Biochemist: The target is a TlpA disulfide reductase family protein from Gammaproteobacteria.

Target sequence: MNASCTKTLALLLTLMAWTAQAAMPPQSGDKAPDWILTNAEGKPTSLYRDSDDAQVVLVFWASWCPFCLDLMPQLEALQTELAEKPVKFFALNVWEDGDPVQYLATKAPHLRLLLKAETVAQRYGVVGTPGLFVMDEEKNITYIRQRGTSSEEAITAVRTALGY

Starting minibinder: EREMTRRFRKALEFAKGRSPKTVRRMLKQFMYQEFPDVDDSIDEEVVERMMEEFRKIMKYREENESESELEDNEELREMISEFLDLMHSLLQ

Predicted starting complex, target first:
């Protein structure tokens, strides 16, 4: 390639790298983006402030999500098992047209329900439900569920990431 | 397979009384989760074809509710099997 083509290609690659970097969702090892969401009573919750010194499990879900029906009760069982450990479980509701409060009261009553999380889902790169993340005490992401992972595999991975 | 069929039967239950927009989103999410090798953006023509077939199953269930709620309903089992086979064919 001549010098003019080399400069043009290098500039385009630099621009593409910048754009791709800015648009990429967080990966394992990255700091989790902070957020503020509200529960059903309108009380705000901040990821960083309200999980200080705790590990975090986040699940993005909707009441019409069939795979969530399998996963949510298993997350509830795990939360109950770990109730005395410094781990917080948040259920971030997205794309909802039903009653997420009633759903969780029945299927996973101890997960912390937060509403209208579509913008947070976008920042986390969540394209489909369930989206599942684990974070350490400093909010570095330690596990991200990949699509196609069974509920049993996902729970095992959450345990491994938490160290429990 | 058996787990995919089980999850699909749950999707049928969740679809009752939901808006067409929600049903469409639910079906896209089902395809997304069940077929990890396809692109994040599923072809809209595939989505529309699967929606058309899904509505036939929903209509059958509504018209045959007492029979279709039994797992032994042979016609419903065949419709579900054919639906999932078509989905597999269109996404592979």
């Amino acid at each position: 390639m001549n010098a003019s083509c080399t400069k043009t290609l290098a500039l385009l690659l630099t621009l593409m790298a910048w754009t791709a970097q800015a648009a990429m969702p967080p990966q394992s090892g990255d700091k989790a983006p902070d957020w503020i969401l509200t529960n059903a009573e309108g009380k705000p919750t901040s990821l960083y402030r309200d999980s200080d010194d705790a590990q975090v499990v986040l699940v993005f879900w909707a009441s019409w999500c069939p795979f969530c029906l399998d996963l949510m009760p298993q997350l509830e069982a795990l939360q109950t098992e770990l109730a005395e450990k410094p781990v917080k479980f948040f259920a971030l509701n997205v794309w909802e047209d039903g009653d997420p409060v009633q759903y969780l009261a029945t299927k996973a009553p101890h997960l912390r329900l937060l509403l209208k999380a579509e913008t947070v889902a976008q920042r986390y790169g969540v394209v489909g439900t369930p989206g599942l993340f684990v974070m350490d005490e400093e909010k570095n992401i330690t596990y991200i569920r990949q699509r196609g992972t069974s509920s049993e595999e996902a729970i095992t991975a959450v345990r491994t990431a938490l160290g429990y | 397979e058996r787990e995919m069929t089980r999850r699909f039967r749950k999707a049928l239950e969740f679809a009752k009384g939901r808006s067409p927009k929600t049903v469409r989103r639910m079906l896209k999410q089902f395809m997304y989760q069940e077929f990890p090798d396809v692109d994040d953006s599923i072809d809209e023509e595939v989505v529309e074809r699967m929606m058309e077939e899904f509505r036939k199953i929903m209509k059958y269930r509504e018209e045959n509710e007492s029979e279709s709620e039994l797992e032994d309903n042979e016609e419903l089992r065949e419709m579900i099997s054919e639906f999932l086979d078509l989905m597999h064919s269109l996404l592979q």

All structures and changes in binding here are predicted, not measured.

Is the mutant with binder Glu1 to Met a stronger binder than the starting design?

Structural biologist: No, it is predicted to be equivalent. Neither residue makes steady contact with the target from this end of the chain, and the starting design remains the parent.

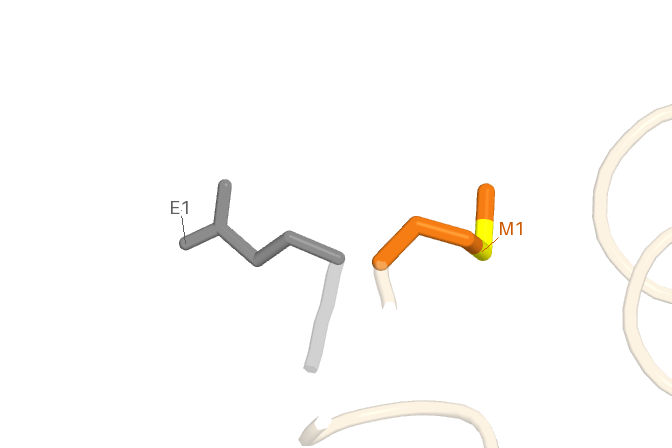
Binder Glu1 to Met, with the old side chain gray and the new orange; target residues, blue in close-ups, are too distant to appear. Each close-up shows one of several predicted models, with close polar atoms joined by dashes; some don't hold up in repeat predictions, and the text doesn't count them.

Biochemist: Does Gln29 to Met, in the binder's second helix, reduce affinity?

Structural biologist: No, predicted affinity holds. Gln29 lies against target Trp64 and Gly128 and hydrogen-bonds to the backbone of Val127 and Thr129. Met loses those bonds but touches Trp64, Gly128 and Thr129, which may compensate. Gln stays.

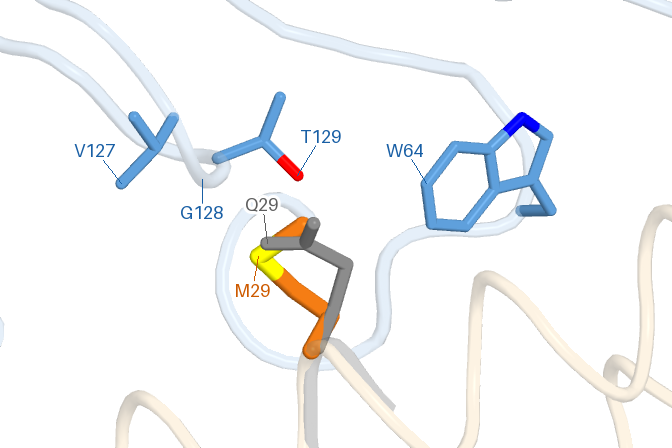
Gln29 to Met, beside target Trp64, Val127, Gly128 and Thr129.

Biochemist: Would Arg25 to Ser, in the same helix, bind less well than the parent?

Structural biologist: Yes, less well in the prediction. Arg25 lies against target Trp64 and Trp95, whereas Ser reaches only Trp64, and binder Arg18 loses its hydrogen bond to target Ser63. A long, positively charged side chain probably suits those aromatic rings better.

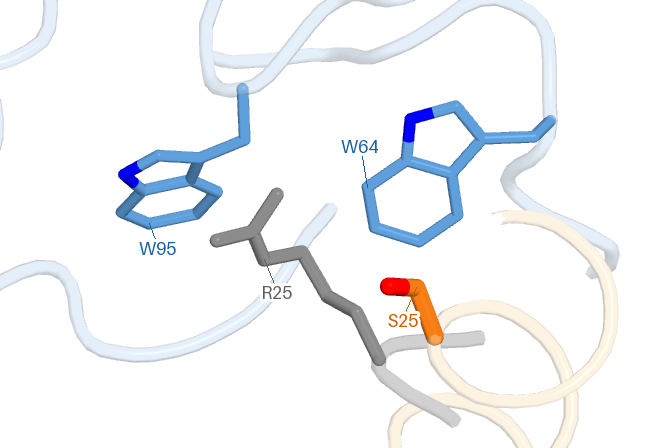
Arg25 to Ser, with target Trp64 and Trp95.

Biochemist: Is the binder worse after Lys10 to Leu, in its first helix?

Structural biologist: No, it is expected to bind about the same. Lys10 touches target Leu69 and forms a salt bridge with Asp70. Leu gives up the bridge for nonpolar contact with Pro66 as well as Leu69, apparently an even trade. Lys stays.

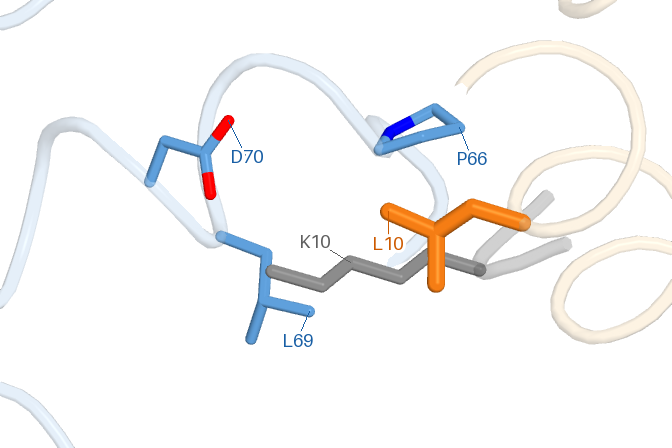
Lys10 to Leu, near target Pro66, Leu69 and Asp70.

Biochemist: Does Phe14 to Leu, a turn further along, improve binding?

Structural biologist: Yes, predicted binding improves, and this mutant becomes the parent. Phe14 touches target Trp64, Pro66, Leu69 and Tyr103; Leu keeps all but Tyr103. Binder Arg18 gains a hydrogen bond to the backbone of target Ser63, although binder Tyr32 loses contacts. The smaller hydrophobic side chain may let this region settle more comfortably.

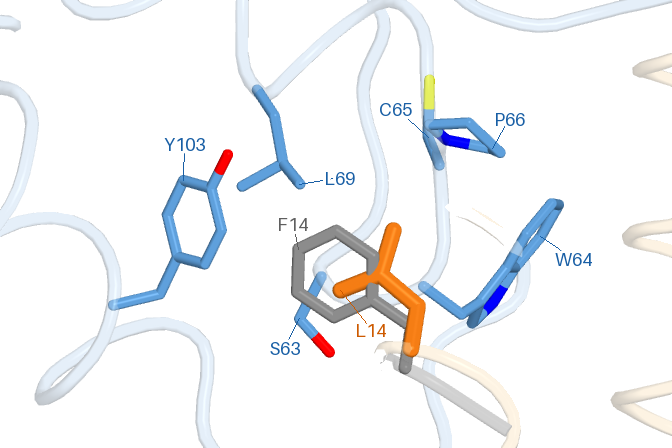
Phe14 to Leu, among target Trp64, Pro66, Leu69 and Tyr103.

Biochemist: Is the mutant with Gln33 to Tyr, in the second helix, stronger than this parent?

Structural biologist: No, it is predicted to be weaker. Gln33 touches target Phe67 and hydrogen-bonds to Arg145 and the backbone of Thr129 and Gly148. Tyr rests against Phe67 and Gly148 without those bonds, so the ring seems a poor replacement for the amide.

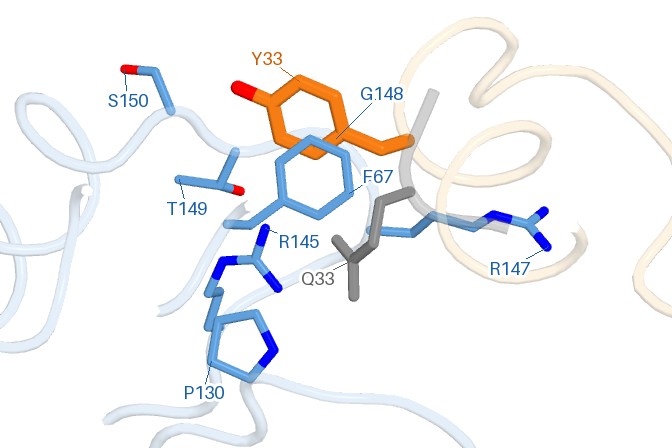
Gln33 to Tyr, near target Phe67, Arg145 and Gly148.

Biochemist: Does Leu14 to Tyr reduce the binder's affinity?

Structural biologist: Yes, computed affinity falls. Tyr leaves the hydrophobic patch of target Trp64, Pro66 and Leu69 and touches only Ser63, while binder Arg18 loses contact with Trp64 and the Ser63 backbone. Phe occupies that patch, so the added hydroxyl may be hard to accommodate. Leu stays.

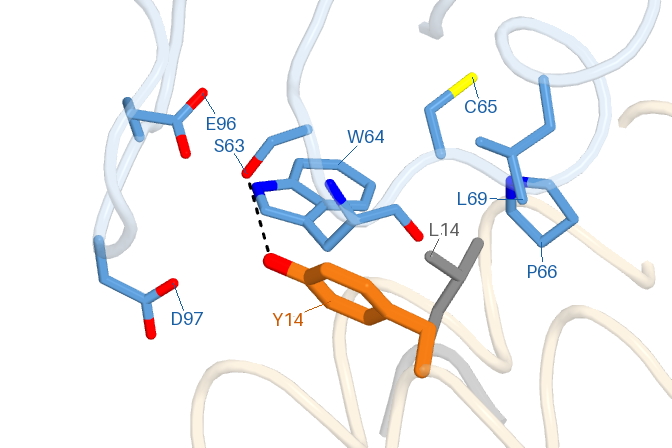
Leu14 to Tyr, with target Ser63, Trp64, Pro66 and Leu69.

Biochemist: Would Ala11 to Gln, in the first helix, bind less well?

Structural biologist: Yes, the model has it binding less well. Both residues touch target Pro66, so that contact doesn't explain the loss. Binder Arg18, Gln29 and Gln33 each lose a hydrogen bond to the target backbone, though other contacts form. Perhaps the larger side chain nudges the helices out of place.

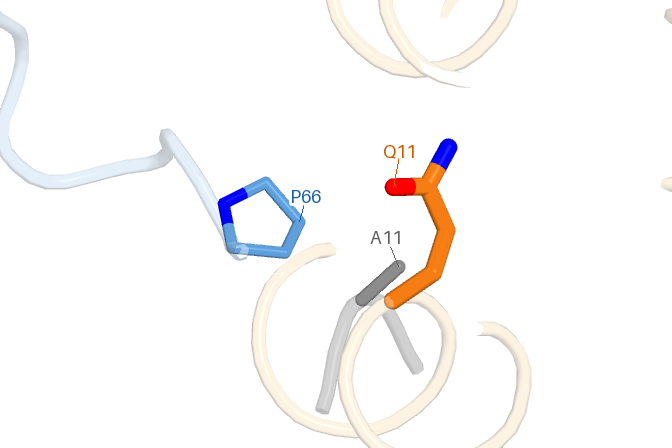
Ala11 to Gln, against target Pro66.

Biochemist: Is the binder worse after Gln29 to Asp?

Structural biologist: No, it is predicted to bind better, so Asp29 joins Leu14 in the parent. Asp stays against target Trp64 and Gly128 and keeps the bond to the Thr129 backbone, trading the Val127 bond for one to the Thr129 side chain. The shorter residue may fit this loop more snugly.

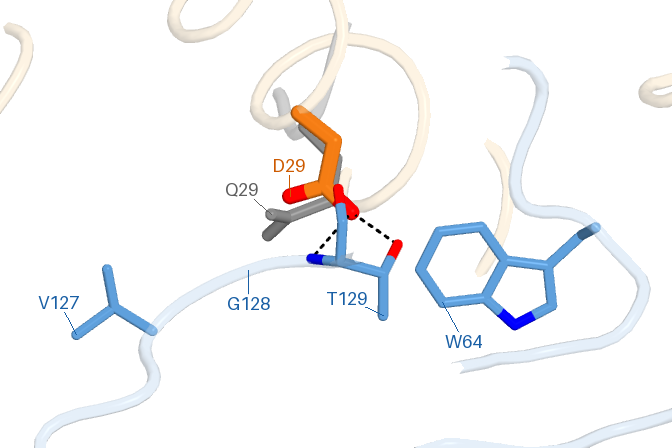
Gln29 to Asp, beside target Trp64, Val127, Gly128 and Thr129.

Biochemist: Does Ser66 to Asp, in a binder loop, improve binding?

Structural biologist: No, it is roughly neutral in the prediction. Neither residue has a lasting contact with the target, so the new charge has no evident partner there. Ser stays.

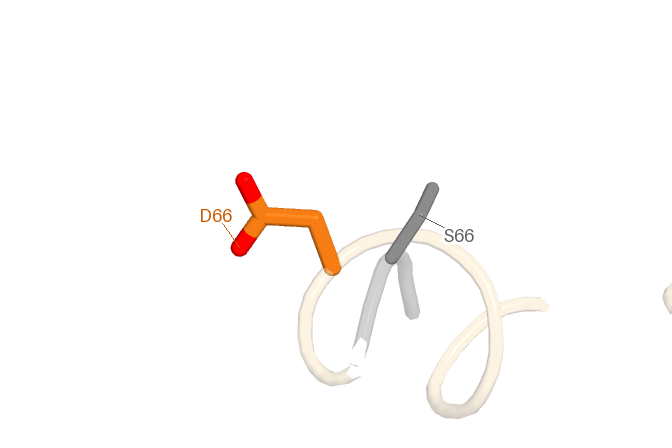
Binder Ser66 to Asp, with no target residue close enough to show.

Biochemist: Is the Gln33 to Met mutant a stronger binder than the parent?

Structural biologist: No, it is expected to be weaker. In this parent, Gln33 hydrogen-bonds to target Arg145 and the backbone of Gly148 and Thr149. Met is similar in size and preserves contact with Phe67 and Gly148, but loses those bonds, suggesting that the amide matters.

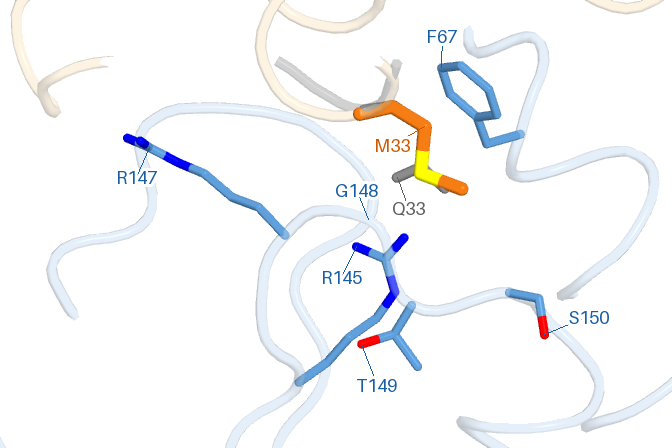
Gln33 to Met, near target Phe67, Arg145, Gly148 and Thr149.

Biochemist: Does Asp29 to Ile reduce affinity?

Structural biologist: No, predicted affinity is about unchanged. Ile gives up the hydrogen bonds to target Thr129 but nestles against Trp64, Phe67, Gly128 and Thr129. Salt bridges also appear from binder Arg6 to target Asp70 and binder Arg18 to target Glu96. Hydrogen bonding from position 29 therefore looks replaceable, though the parent keeps Asp.

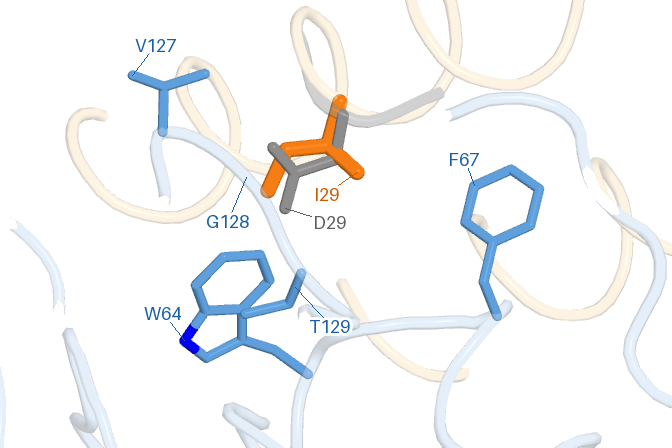
Asp29 to Ile, among target Trp64, Phe67, Gly128 and Thr129.

Biochemist: Would the binder do less well with Arg25 to Glu?

Structural biologist: Yes, it is predicted to bind far less well. Glu loses target Trp95 and only grazes Trp64. Like Ser, it lacks arginine's reach and positive charge, and a negative charge is probably unwelcome against these electron-rich rings, whose sequence neighbors include target Glu96 and Asp97.

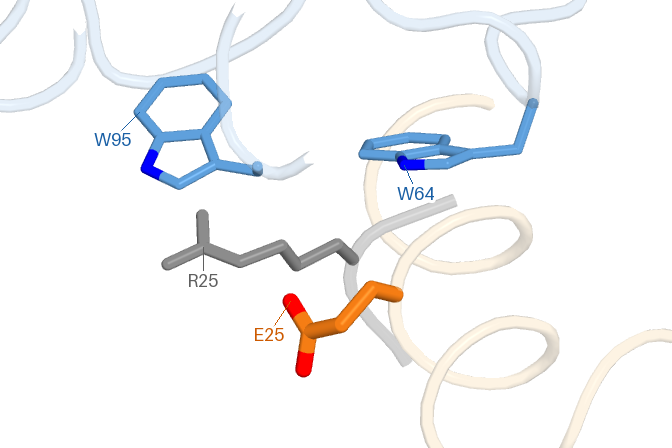
Arg25 to Glu, with target Trp64 and Trp95.

Biochemist: Is the binder worse after Pro36 to Ala, in the loop following its second helix?

Structural biologist: No, modelled binding is about the same. Ala loses the ring's contacts with target Arg147 and Gly148 but retains the backbone hydrogen bond to Arg147. Binder Tyr32 regains contact with target Val127 and Gly128, possibly offsetting the loss. Pro stays.

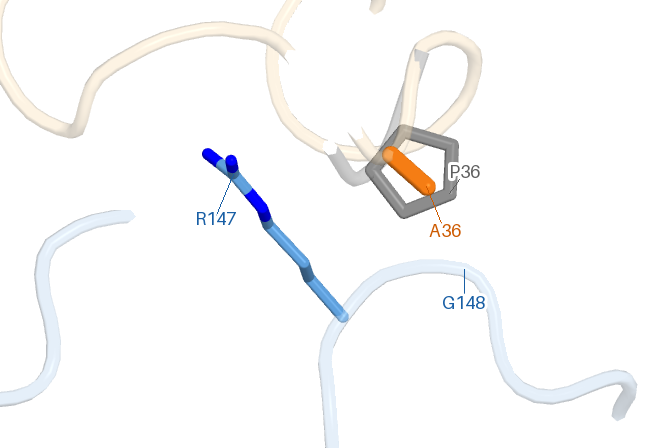
Pro36 to Ala, beside target Arg147 and Gly148.

Biochemist: Does Val38 to Tyr, in that same loop, improve binding?

Structural biologist: No, the predicted effect is roughly neutral. Both residues hydrogen-bond to target Arg147 through their own backbone, and the ring adds no contact, which probably explains the tolerance. Val stays.

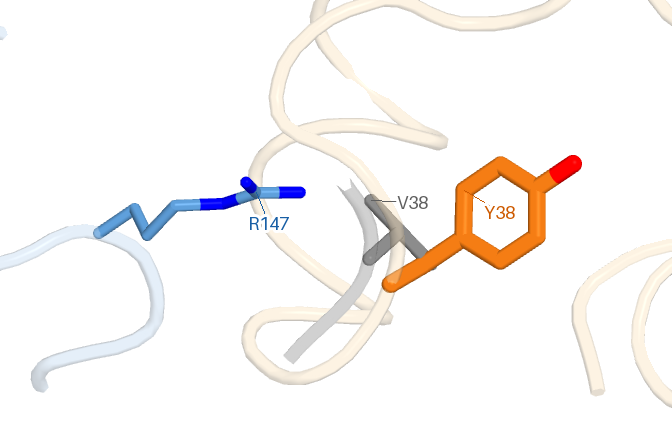
Val38 to Tyr, next to target Arg147.

Biochemist: Is the mutant with Gln33 to Ala stronger than the parent?

Structural biologist: No, it is computed to be weaker. Ala merely brushes target Gly148, losing Phe67 and the hydrogen bonds to Arg145, Gly148 and Thr149. Tyr, Met and Ala differ widely in size, yet all lose Gln's bonds, the likeliest common cause.

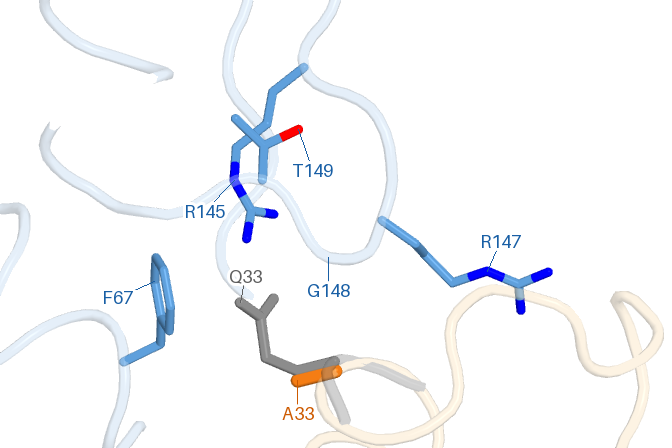
Gln33 to Ala, near target Phe67, Arg145, Gly148 and Thr149.

Biochemist: Which design is best overall?

Structural biologist: The one carrying the substitutions Phe14 to Leu and Gln29 to Asp. It is predicted to bind far better than the starting design, with a confidently modelled interface.

Final sequence: EREMTRRFRKALELAKGRSPKTVRRMLKDFMYQEFPDVDDSIDEEVVERMMEEFRKIMKYREENESESELEDNEELREMISEFLDLMHSLLQ

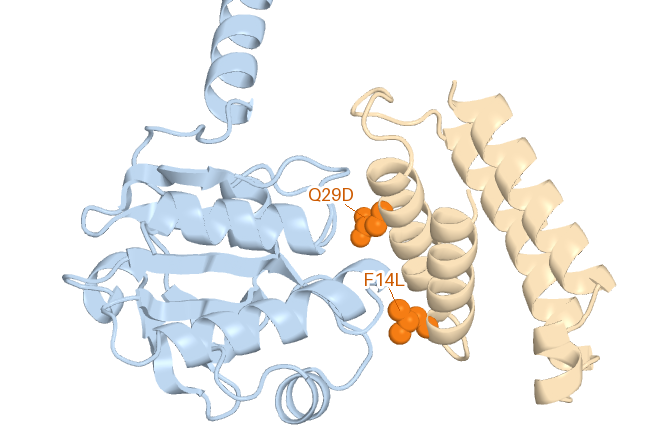
The final complex, with the target pale blue, the binder pale orange and the side chains changed from the start as orange spheres.

Biochemist: What does this target want from a binder?

Structural biologist: The predictions favor nonpolar cover over target Trp64, Pro66 and Leu69, with Leu at binder position 14 and a small Ala at 11. They also favor Arg25 against the target's tryptophans, and Gln33 bonding to target Arg145 and the backbone just beyond it. At position 29, Asp and Ile do about equally well, so fit may matter more than polarity.

Binder Met26 also covers target Trp64 and Pro66, binder Arg18 and Thr22 engage target Asp97, and binder Asp40 pairs with target Arg147, but none of these is tested by substitution. Binder positions 1, 10, 36, 38 and 66 tolerate the changes tried. The predictions argue against aromatic rings at 14, Gln at 11, trading away the amide at 33, and a short or, above all, acidic side chain at 25.